Fitting a minibinder to a bacterial helix-turn-helix regulator

The site on this bacterial HTH-type transcriptional regulator posed a problem of mixed chemistry. Its helices presented aromatic and aliphatic side chains among charged and polar ones, so a binder had to cover oily surface without stranding polar groups away from water. All structures here were modelled, and every effect on binding is a prediction derived from them.

Target sequence: MMNQNEQHEADGVLNESREHFIQGMCTIAQFWGFPKAMGAVYGVVYLSDRPVGLNQLVELSGVTKGAVSTHVRALDRLGLVHKKIVVGDRRDFYTAETDFWKIVRNVLKEREKPEFDQALRTVGESRAMLKDMDGCEGECRERQAFCDERMKNMEEFFKMLDKLVATIVALDDLQQSTVGKVMGLFKGSID

Starting binder: MFKMRATFITAFAIKYSGGNEEIIEKALKFYDLAMNHGDDLSDPEIREEMIRLAQELLDFLRSQ

Here is the predicted structure of the unmutated complex.
């Protein structure tokens, strides 16, 4: 009776801690521009001590089966979870990526960079439209020059950041390659 | 997505700084400007300082 009551209280605290963590994952997801439910699904997988099936994800996350299927595939594409195929079992299972630097790198490459590249392209297209204006005189010309200068300043700033990110990605790719890992071992041995 | 990009730049610049205190300080200043003043990129003083810091970080990383 005492052991059972103490187990019940401990299980209650564990469940409350789990729910609190999952809420934190929802908040972080929103901060990074992901759906809250996607953060919840990741949180369930991350706290699982073994590969998680789709039905179990639905039960533990409280997210609908269709939404879980969509979010878990997006998480897999981004490298936040990994699909584990069990030969002879038609069900899909998932495990969480726990290397947080790898997660950050994958989000940068697979989501942030494509969205930023599109934004930068949009600015360039907007400037091109200003150059193609006909019948722009007087006050129109002054407004055109003001807008172009503002767009140019934004474009130059974002292009500089794009160069920096491209260099960071290239450097990180080299360090993560087999050659980079072997060179790192030699450098550490020479110490 | 500007704040996310600034976070990535800062985190990786520090990661690959090799403990260089000057580079770490510049990366942190870049981050501070991005988080506290990034909504006012029309201010040439803020924009030019961030470009200068970004260029210095780029030059360091390329020298690695």
């Amino acid at each position: 009776m005492m052991n059972q009551n103490e187990q019940h209280e401990a299980d209650g605290v564990l469940n409350e801690s789990r729910e609190h963590f999952i809420q934190g994952m929802c908040t972080i997801a929103q901060f990074w521009g992901f759906p809250k439910a996607m953060g919840a699904v990741y949180g369930v997988v991350y706290l699982s001590d073994r590969p998680v099936g789709l039905n179990q994800l639905v039960e533990l996350s409280g997210v609908t089966k269709g939404a879980v299927s969509t979010h878990v595939r997006a998480l897999d594409r981004l490298g936040l979870v990994h699909k584990k195929i069990v030969v002879g079992d038609r069900r899909d299972f998932y495990t969480a990526e726990t290397d947080f630097w790898k997660i950050v790198r994958n989000v940068l490459k697979e989501r942030e960079k494509p969205e930023f590249d599109q934004a930068l392209r949009t600015v360039g297209e907007s400037r091109a439209m200003l150059k193609d204006m006909d019948g722009c005189e007087g006050e129109c010309r002054e407004r055109q020059a003001f807008c172009d200068e503002r767009m140019k300043n934004m474009e130059e700033f974002f292009k500089m950041l794009d160069k920096l990110v491209a260099t960071i990605v290239a450097l990180d790719d080299l360090q993560q390659s087999t050659v980079g890992k072997v060179m790192g071992l030699f450098k550490g041995s020479i110490d | 997505m500007f704040k996310m990009r600034a976070t990535f730049i800062t985190a990786f610049a520090i990661k690959y700084s090799g403990g260089n205190e000057e580079i770490i300080e510049k990366a942190l200043k870049f981050y501070d400007l991005a988080m506290n003043h990034g909504d006012d990129l029309s201010d040439p003083e803020i924009r030019e300082e961030m470009i200068r810091l970004a260029q210095e970080l780029l030059d360091f990383l390329r020298s690695q």

The 64-residue binder met the target mainly through its helices 1 and 3. Each mutant was made from the current lead and compared with it, and all mutations refer to the binder.

The predicted verdict on D32S was improved binding. Neither aspartate nor serine at this helix 2 position kept a steady target contact, although binder M1 gained packing against target F116 and A119. The benefit of removing the charge was presumably indirect. This mutant became the current lead.

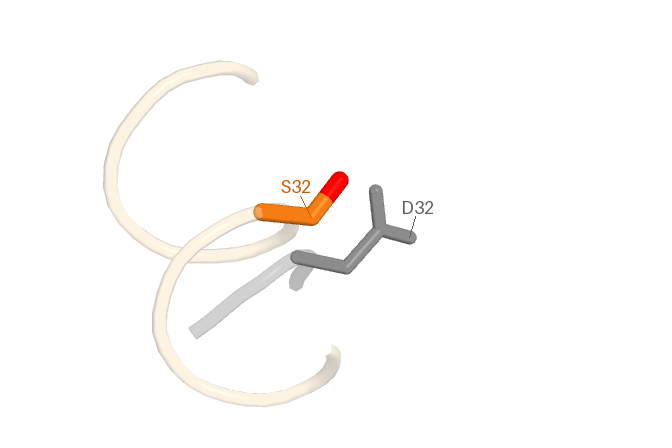
D32S, with the old side chain gray and the new one orange; target residues are blue in the close-ups, but none is near enough to appear here. Here and below, any dashes link polar atoms that lie close in one sampled model; the text counts only contacts that most of the models share.

In the model, F8Y left the binder worse at binding. On helix 1, both rings lay against target W32, V104, V107, L108 and E112, and tyrosine added a hydrogen bond to the L108 backbone. That bond may not have repaid the cost of taking a hydroxyl out of water in this setting.

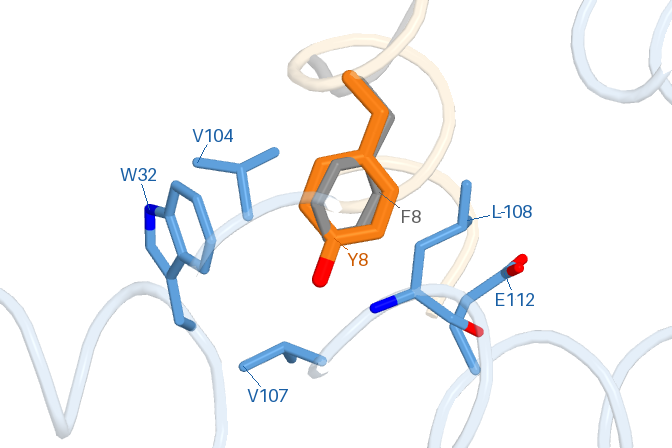
F8Y with target W32, V104, V107, L108 and E112.

For M50R, predicted binding strength shrank sharply. The helix 3 methionine had rested on target F157, and with arginine the complex could not be modelled reliably. A charge was probably hard to accommodate in this hydrophobic contact.

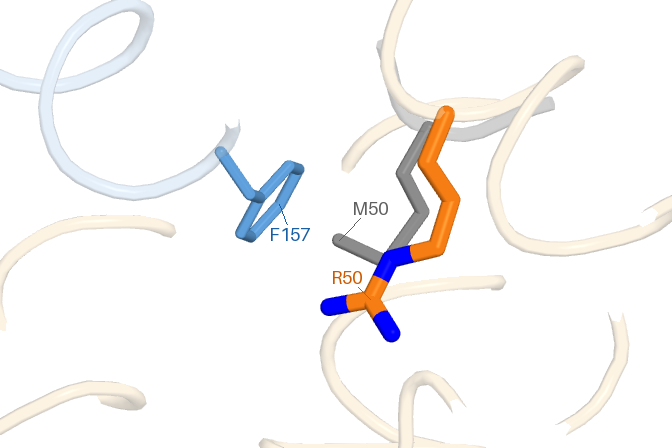
M50R beside target F157.

Introducing I9Y, L61G and R62K together greatly lowered predicted affinity and left the binder's placement uncertain. On helix 1, I9 had contacted target L161, L164 and V165; on helix 3, L61 had met target I168 and R62 had grazed T167. Tyrosine could have crowded the interface, while glycine removed packing and tends to loosen helices, but the effects could not be separated.

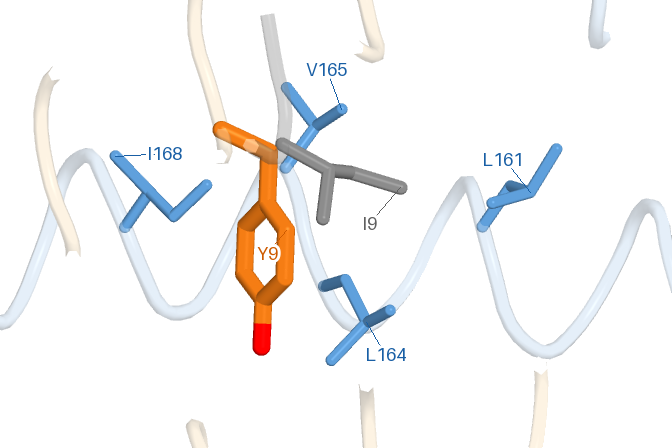
I9Y with target L161, L164, V165 and I168.

I would call D39P neutral for predicted binding. Neither residue at this loop position touched the target consistently, which may explain why a rigid proline was tolerated. The current lead stayed unchanged.

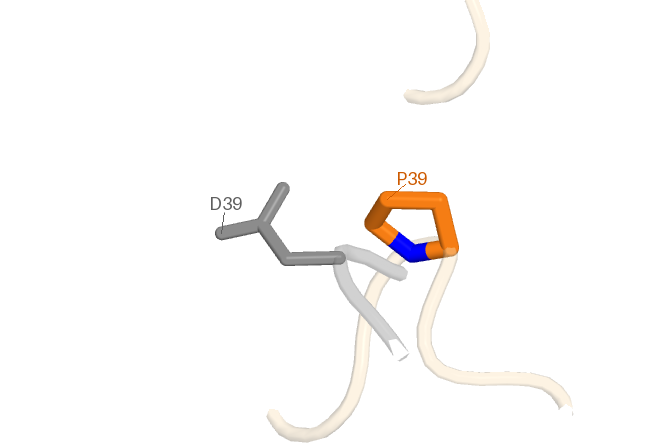
D39P, with no target residue close enough to draw.

For A54M, the computed verdict was weaker binding. On helix 3, alanine had touched only target M160, whereas methionine also reached F157, L161 and L164. However, binder F8 lost target V107 and E112, suggesting that the extra bulk disturbed the seating of helix 1.

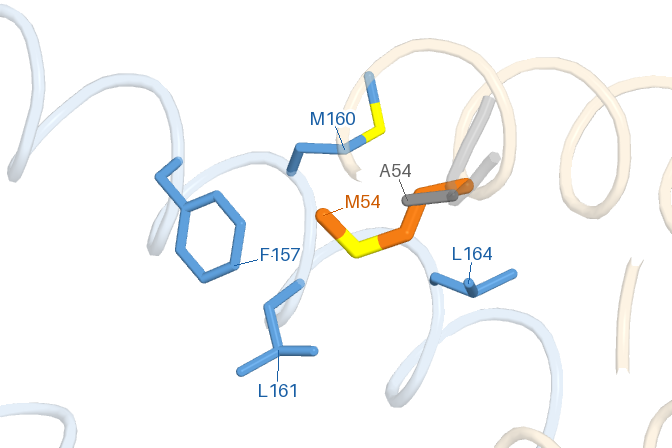
A54M with target F157, M160, L161 and L164.

In the model, M4F, A54M and L58I together made a better binder. On helix 1, F4 kept methionine's contacts with target W32 and E112 and added V104, V107 and L108. On helix 3, M54 again spread across its hydrophobic patch, while I58 kept target K163 and L164 but gave up M160 and T167. Binder F8 moved off target W32 toward R105 and V165. Since A54M alone had hurt, the side chains probably fitted as a set, and none could take sole credit. All three were carried forward.

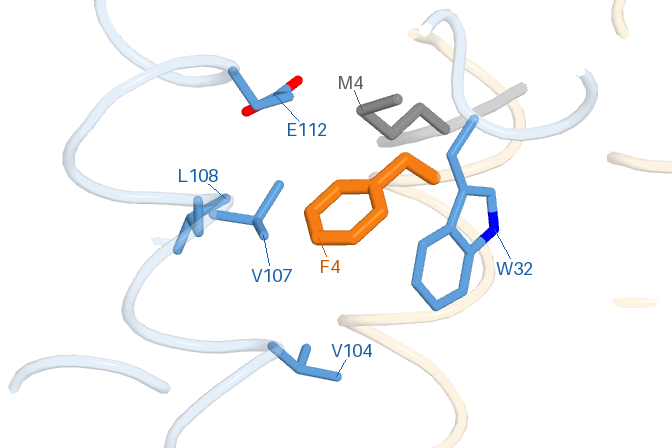
M4F with target W32, V104, V107, L108 and E112.

With I9W, predicted binding strength fell steeply. Isoleucine on helix 1 had by then nestled against target L164, V165 and I168; tryptophan instead met L108, L161 and V165, and binder F4 lost target V104. The large ring seemed to force the helix into a poorer position.

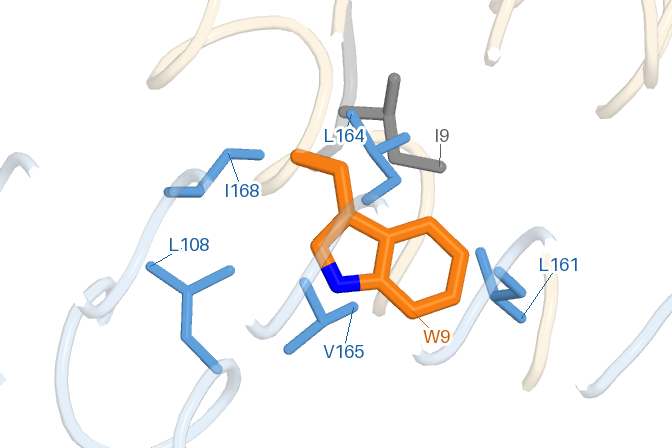
I9W with target L108, L161, L164, V165 and I168.

Introducing R47Q lowered predicted affinity. The helix 3 arginine had lain against target N153, whereas glutamine only brushed N153, M154 and F157. The shorter, neutral side chain apparently settled less well there.

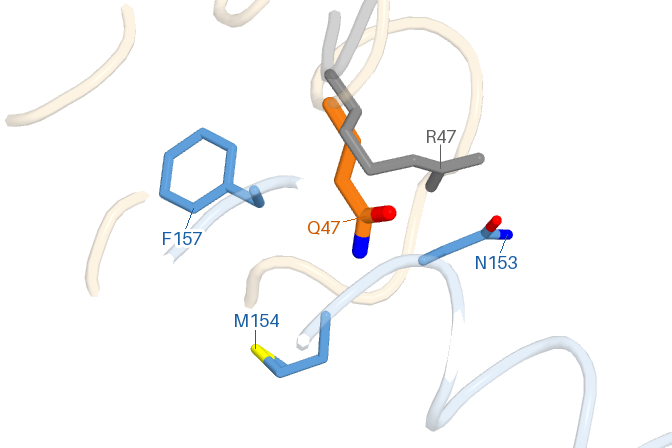
R47Q with target N153, M154 and F157.

I would count F4L as a heavy loss for predicted binding. Leucine on helix 1 kept target W32 and V107 and reached F34, but lost V104, L108 and E112. Binder R5 also lost its salt bridge to target E112, so the broad phenylalanine ring may have helped position its neighbor.

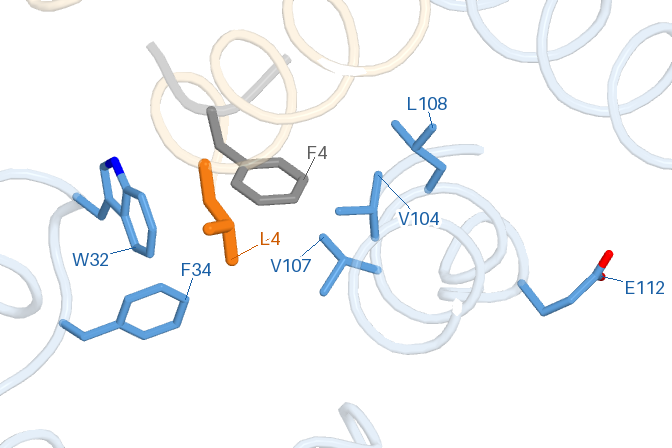
F4L with target W32, F34, V104, V107, L108 and E112.

The predicted verdict on F8S, I9L and F12P together was much weaker binding, with no dependable arrangement of the complex. The original helix 1 residues had covered a surface including target W101, V104, L108, L164, V165 and I168. Removing both rings and placing proline inside a helix plausibly wrecked that fit, though no mutation could be blamed individually.

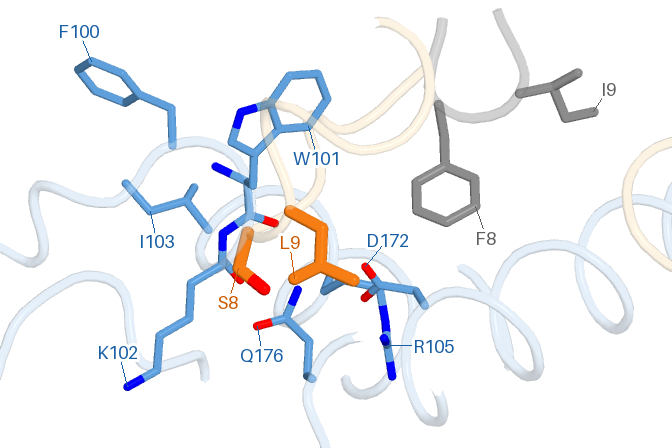
F8S and I9L, with the mutant laid onto the earlier design's pose, near target F100, W101, K102, I103, R105, D172 and Q176.

In the model, Q64F left the binder weaker. Both residues at the chain's end touched target L171, so the ring found no new partner, while binder R5 lost packing on target E112. The contacts offered no clear explanation.

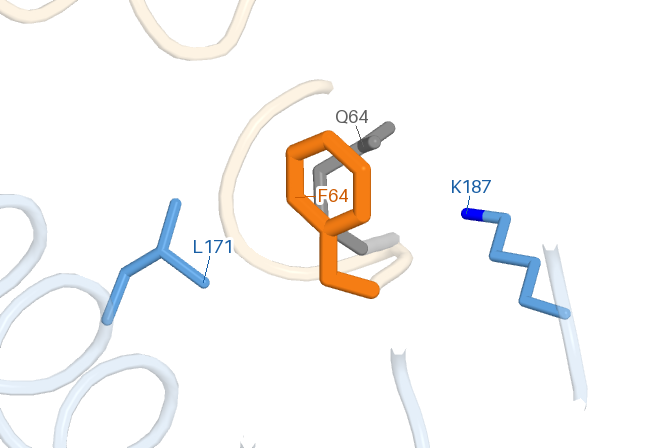
Q64F with target L171 and K187.

For Y16R, computed binding strength dropped markedly. The helix 1 tyrosine had packed against target L171, D172 and Q175 and hydrogen-bonded to D172. Arginine made only a hydrogen bond to Q175, with no salt bridge to D172, and apparently could not replace a ring bearing a well-placed hydroxyl.

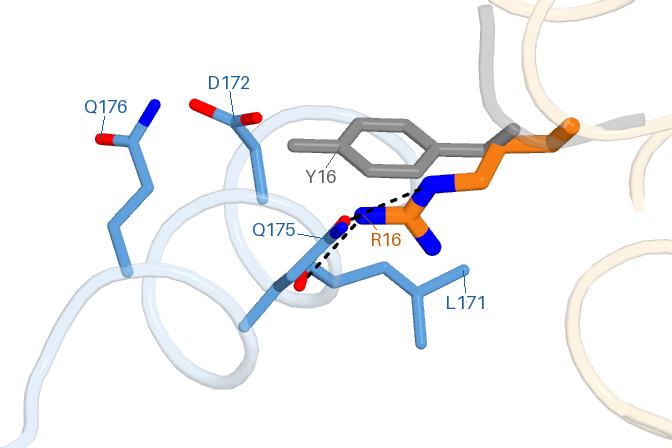
Y16R with target L171, D172, Q175 and Q176.

Introducing F8Y into the current lead raised predicted affinity. Tyrosine kept phenylalanine's contacts with target V104, L108, V165 and I168, but not R105. Binder K15 lost a salt bridge to target D172 and approached the like-charged R105, so the contacts did not explain the gain. The same mutation had hurt earlier, but the ring had since changed neighbors, and its new setting may have suited a hydroxyl better. It was carried forward.

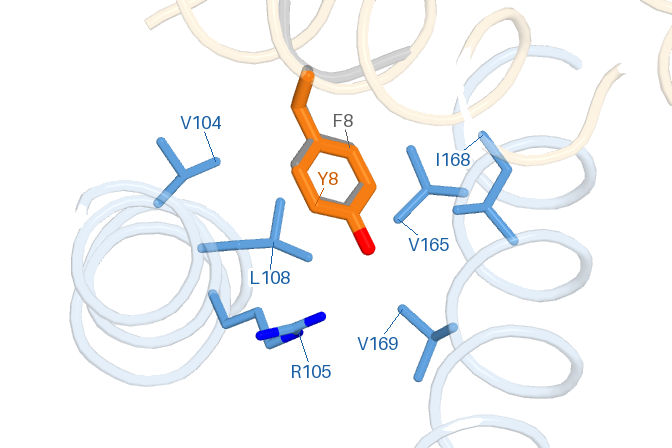
F8Y with target V104, R105, L108, V165, I168 and V169.

I would call Y16M a major setback for predicted binding. Methionine only skimmed target Q175, giving up tyrosine's packing on L171 and D172 and its hydrogen bond. Like arginine, this flexible chain seemed a poor substitute for the phenolic ring.

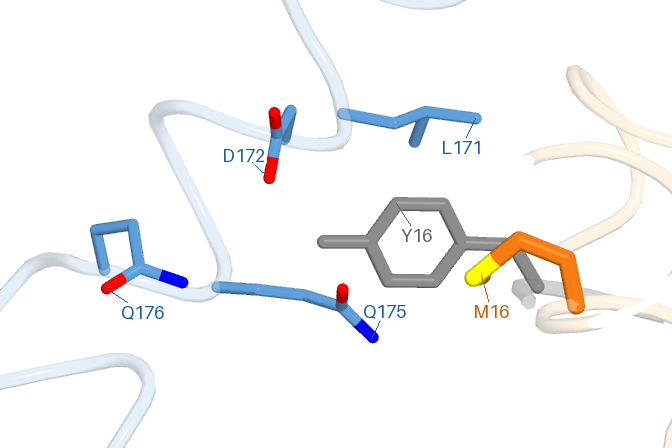
Y16M with target L171, D172, Q175 and Q176.

For R47I, the modelled verdict was weaker binding. Isoleucine exchanged arginine's contact with target N153 for one with F157. Both polar and hydrophobic replacements had now fallen short, suggesting that arginine's reach or charge mattered.

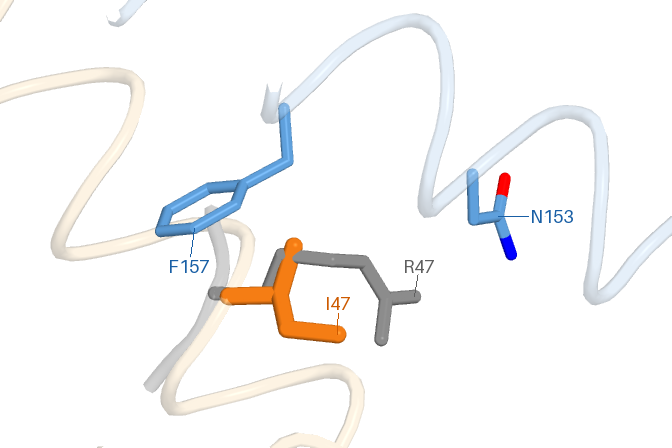
R47I with target N153 and F157.

In the model, I58Q made the binder far worse. Glutamine on helix 3 kept target K163 and L164, added M160 and T167, and hydrogen-bonded to T167. Burying an amide beside L164 probably cost more than that bond returned, and binder R5 also lost its hydrogen bond to the target L161 backbone.

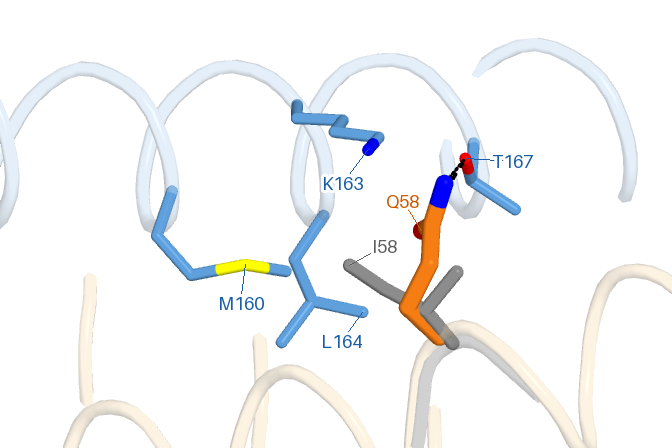
I58Q with target M160, K163, L164 and T167.

With F12W, predicted binding strength declined. The larger helix 1 ring kept target W101, V104, I168 and D172 and hydrogen-bonded to D172, but lost R105. Binder L61 also left target L171, hinting that the added bulk disturbed nearby packing.

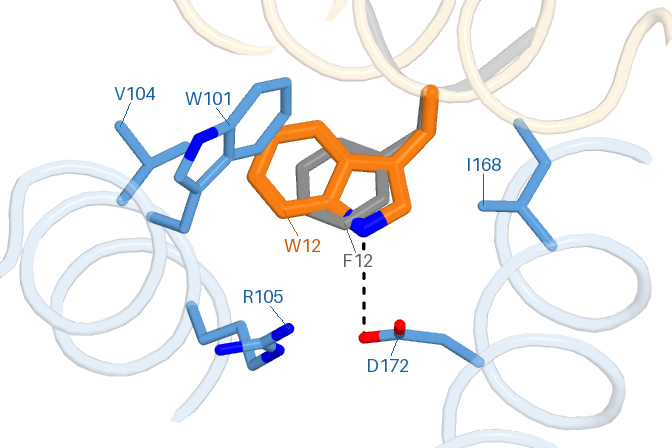
F12W with target W101, V104, I168, D172 and R105.

The best design carried M4F, F8Y, D32S, A54M and L58I. It was predicted to bind far better than the starting binder, with a confidently modelled interface.

Final binder: MFKFRATYITAFAIKYSGGNEEIIEKALKFYSLAMNHGDDLSDPEIREEMIRLMQELIDFLRSQ

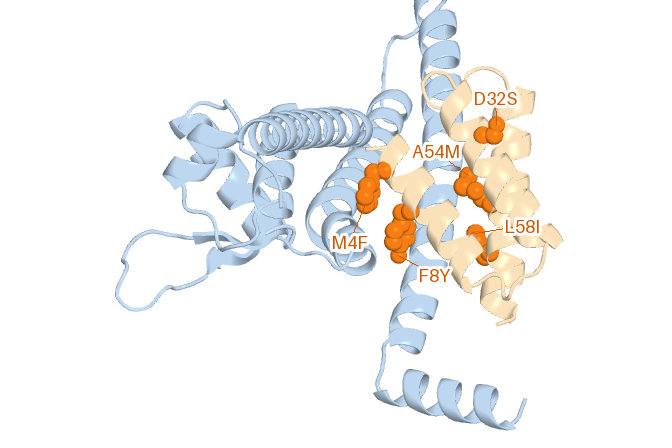
The final complex, with the target pale blue, the binder pale orange and side chains that differ from the start as orange spheres.

The predictions favored a closely fitted, largely aromatic face on binder helix 1: F4 against target W32, V107 and L108, Y8 between target V104 and I168, and F12 against target W101. Compact I9 suited target L164 and V165, while Y16 supplied both packing and a hydrogen bond to target D172. Binder R5, never itself varied, paired with target E112. On helix 3, the models preferred hydrophobic M50 and I58 against target F157 and L164, respectively, and arginine at 47 beside target N153. Away from the interface, serine was favored over aspartate at binder position 32.

The predictions argued against tryptophan at binder positions 9 and 12, leucine at 4, flexible replacements at 16, and charged or polar groups at 50 and 58. An added hydrogen bond did not by itself promise a gain. M54 and Y8 appeared in improved designs only alongside suitable neighbors, so they were best judged as part of the whole packed surface.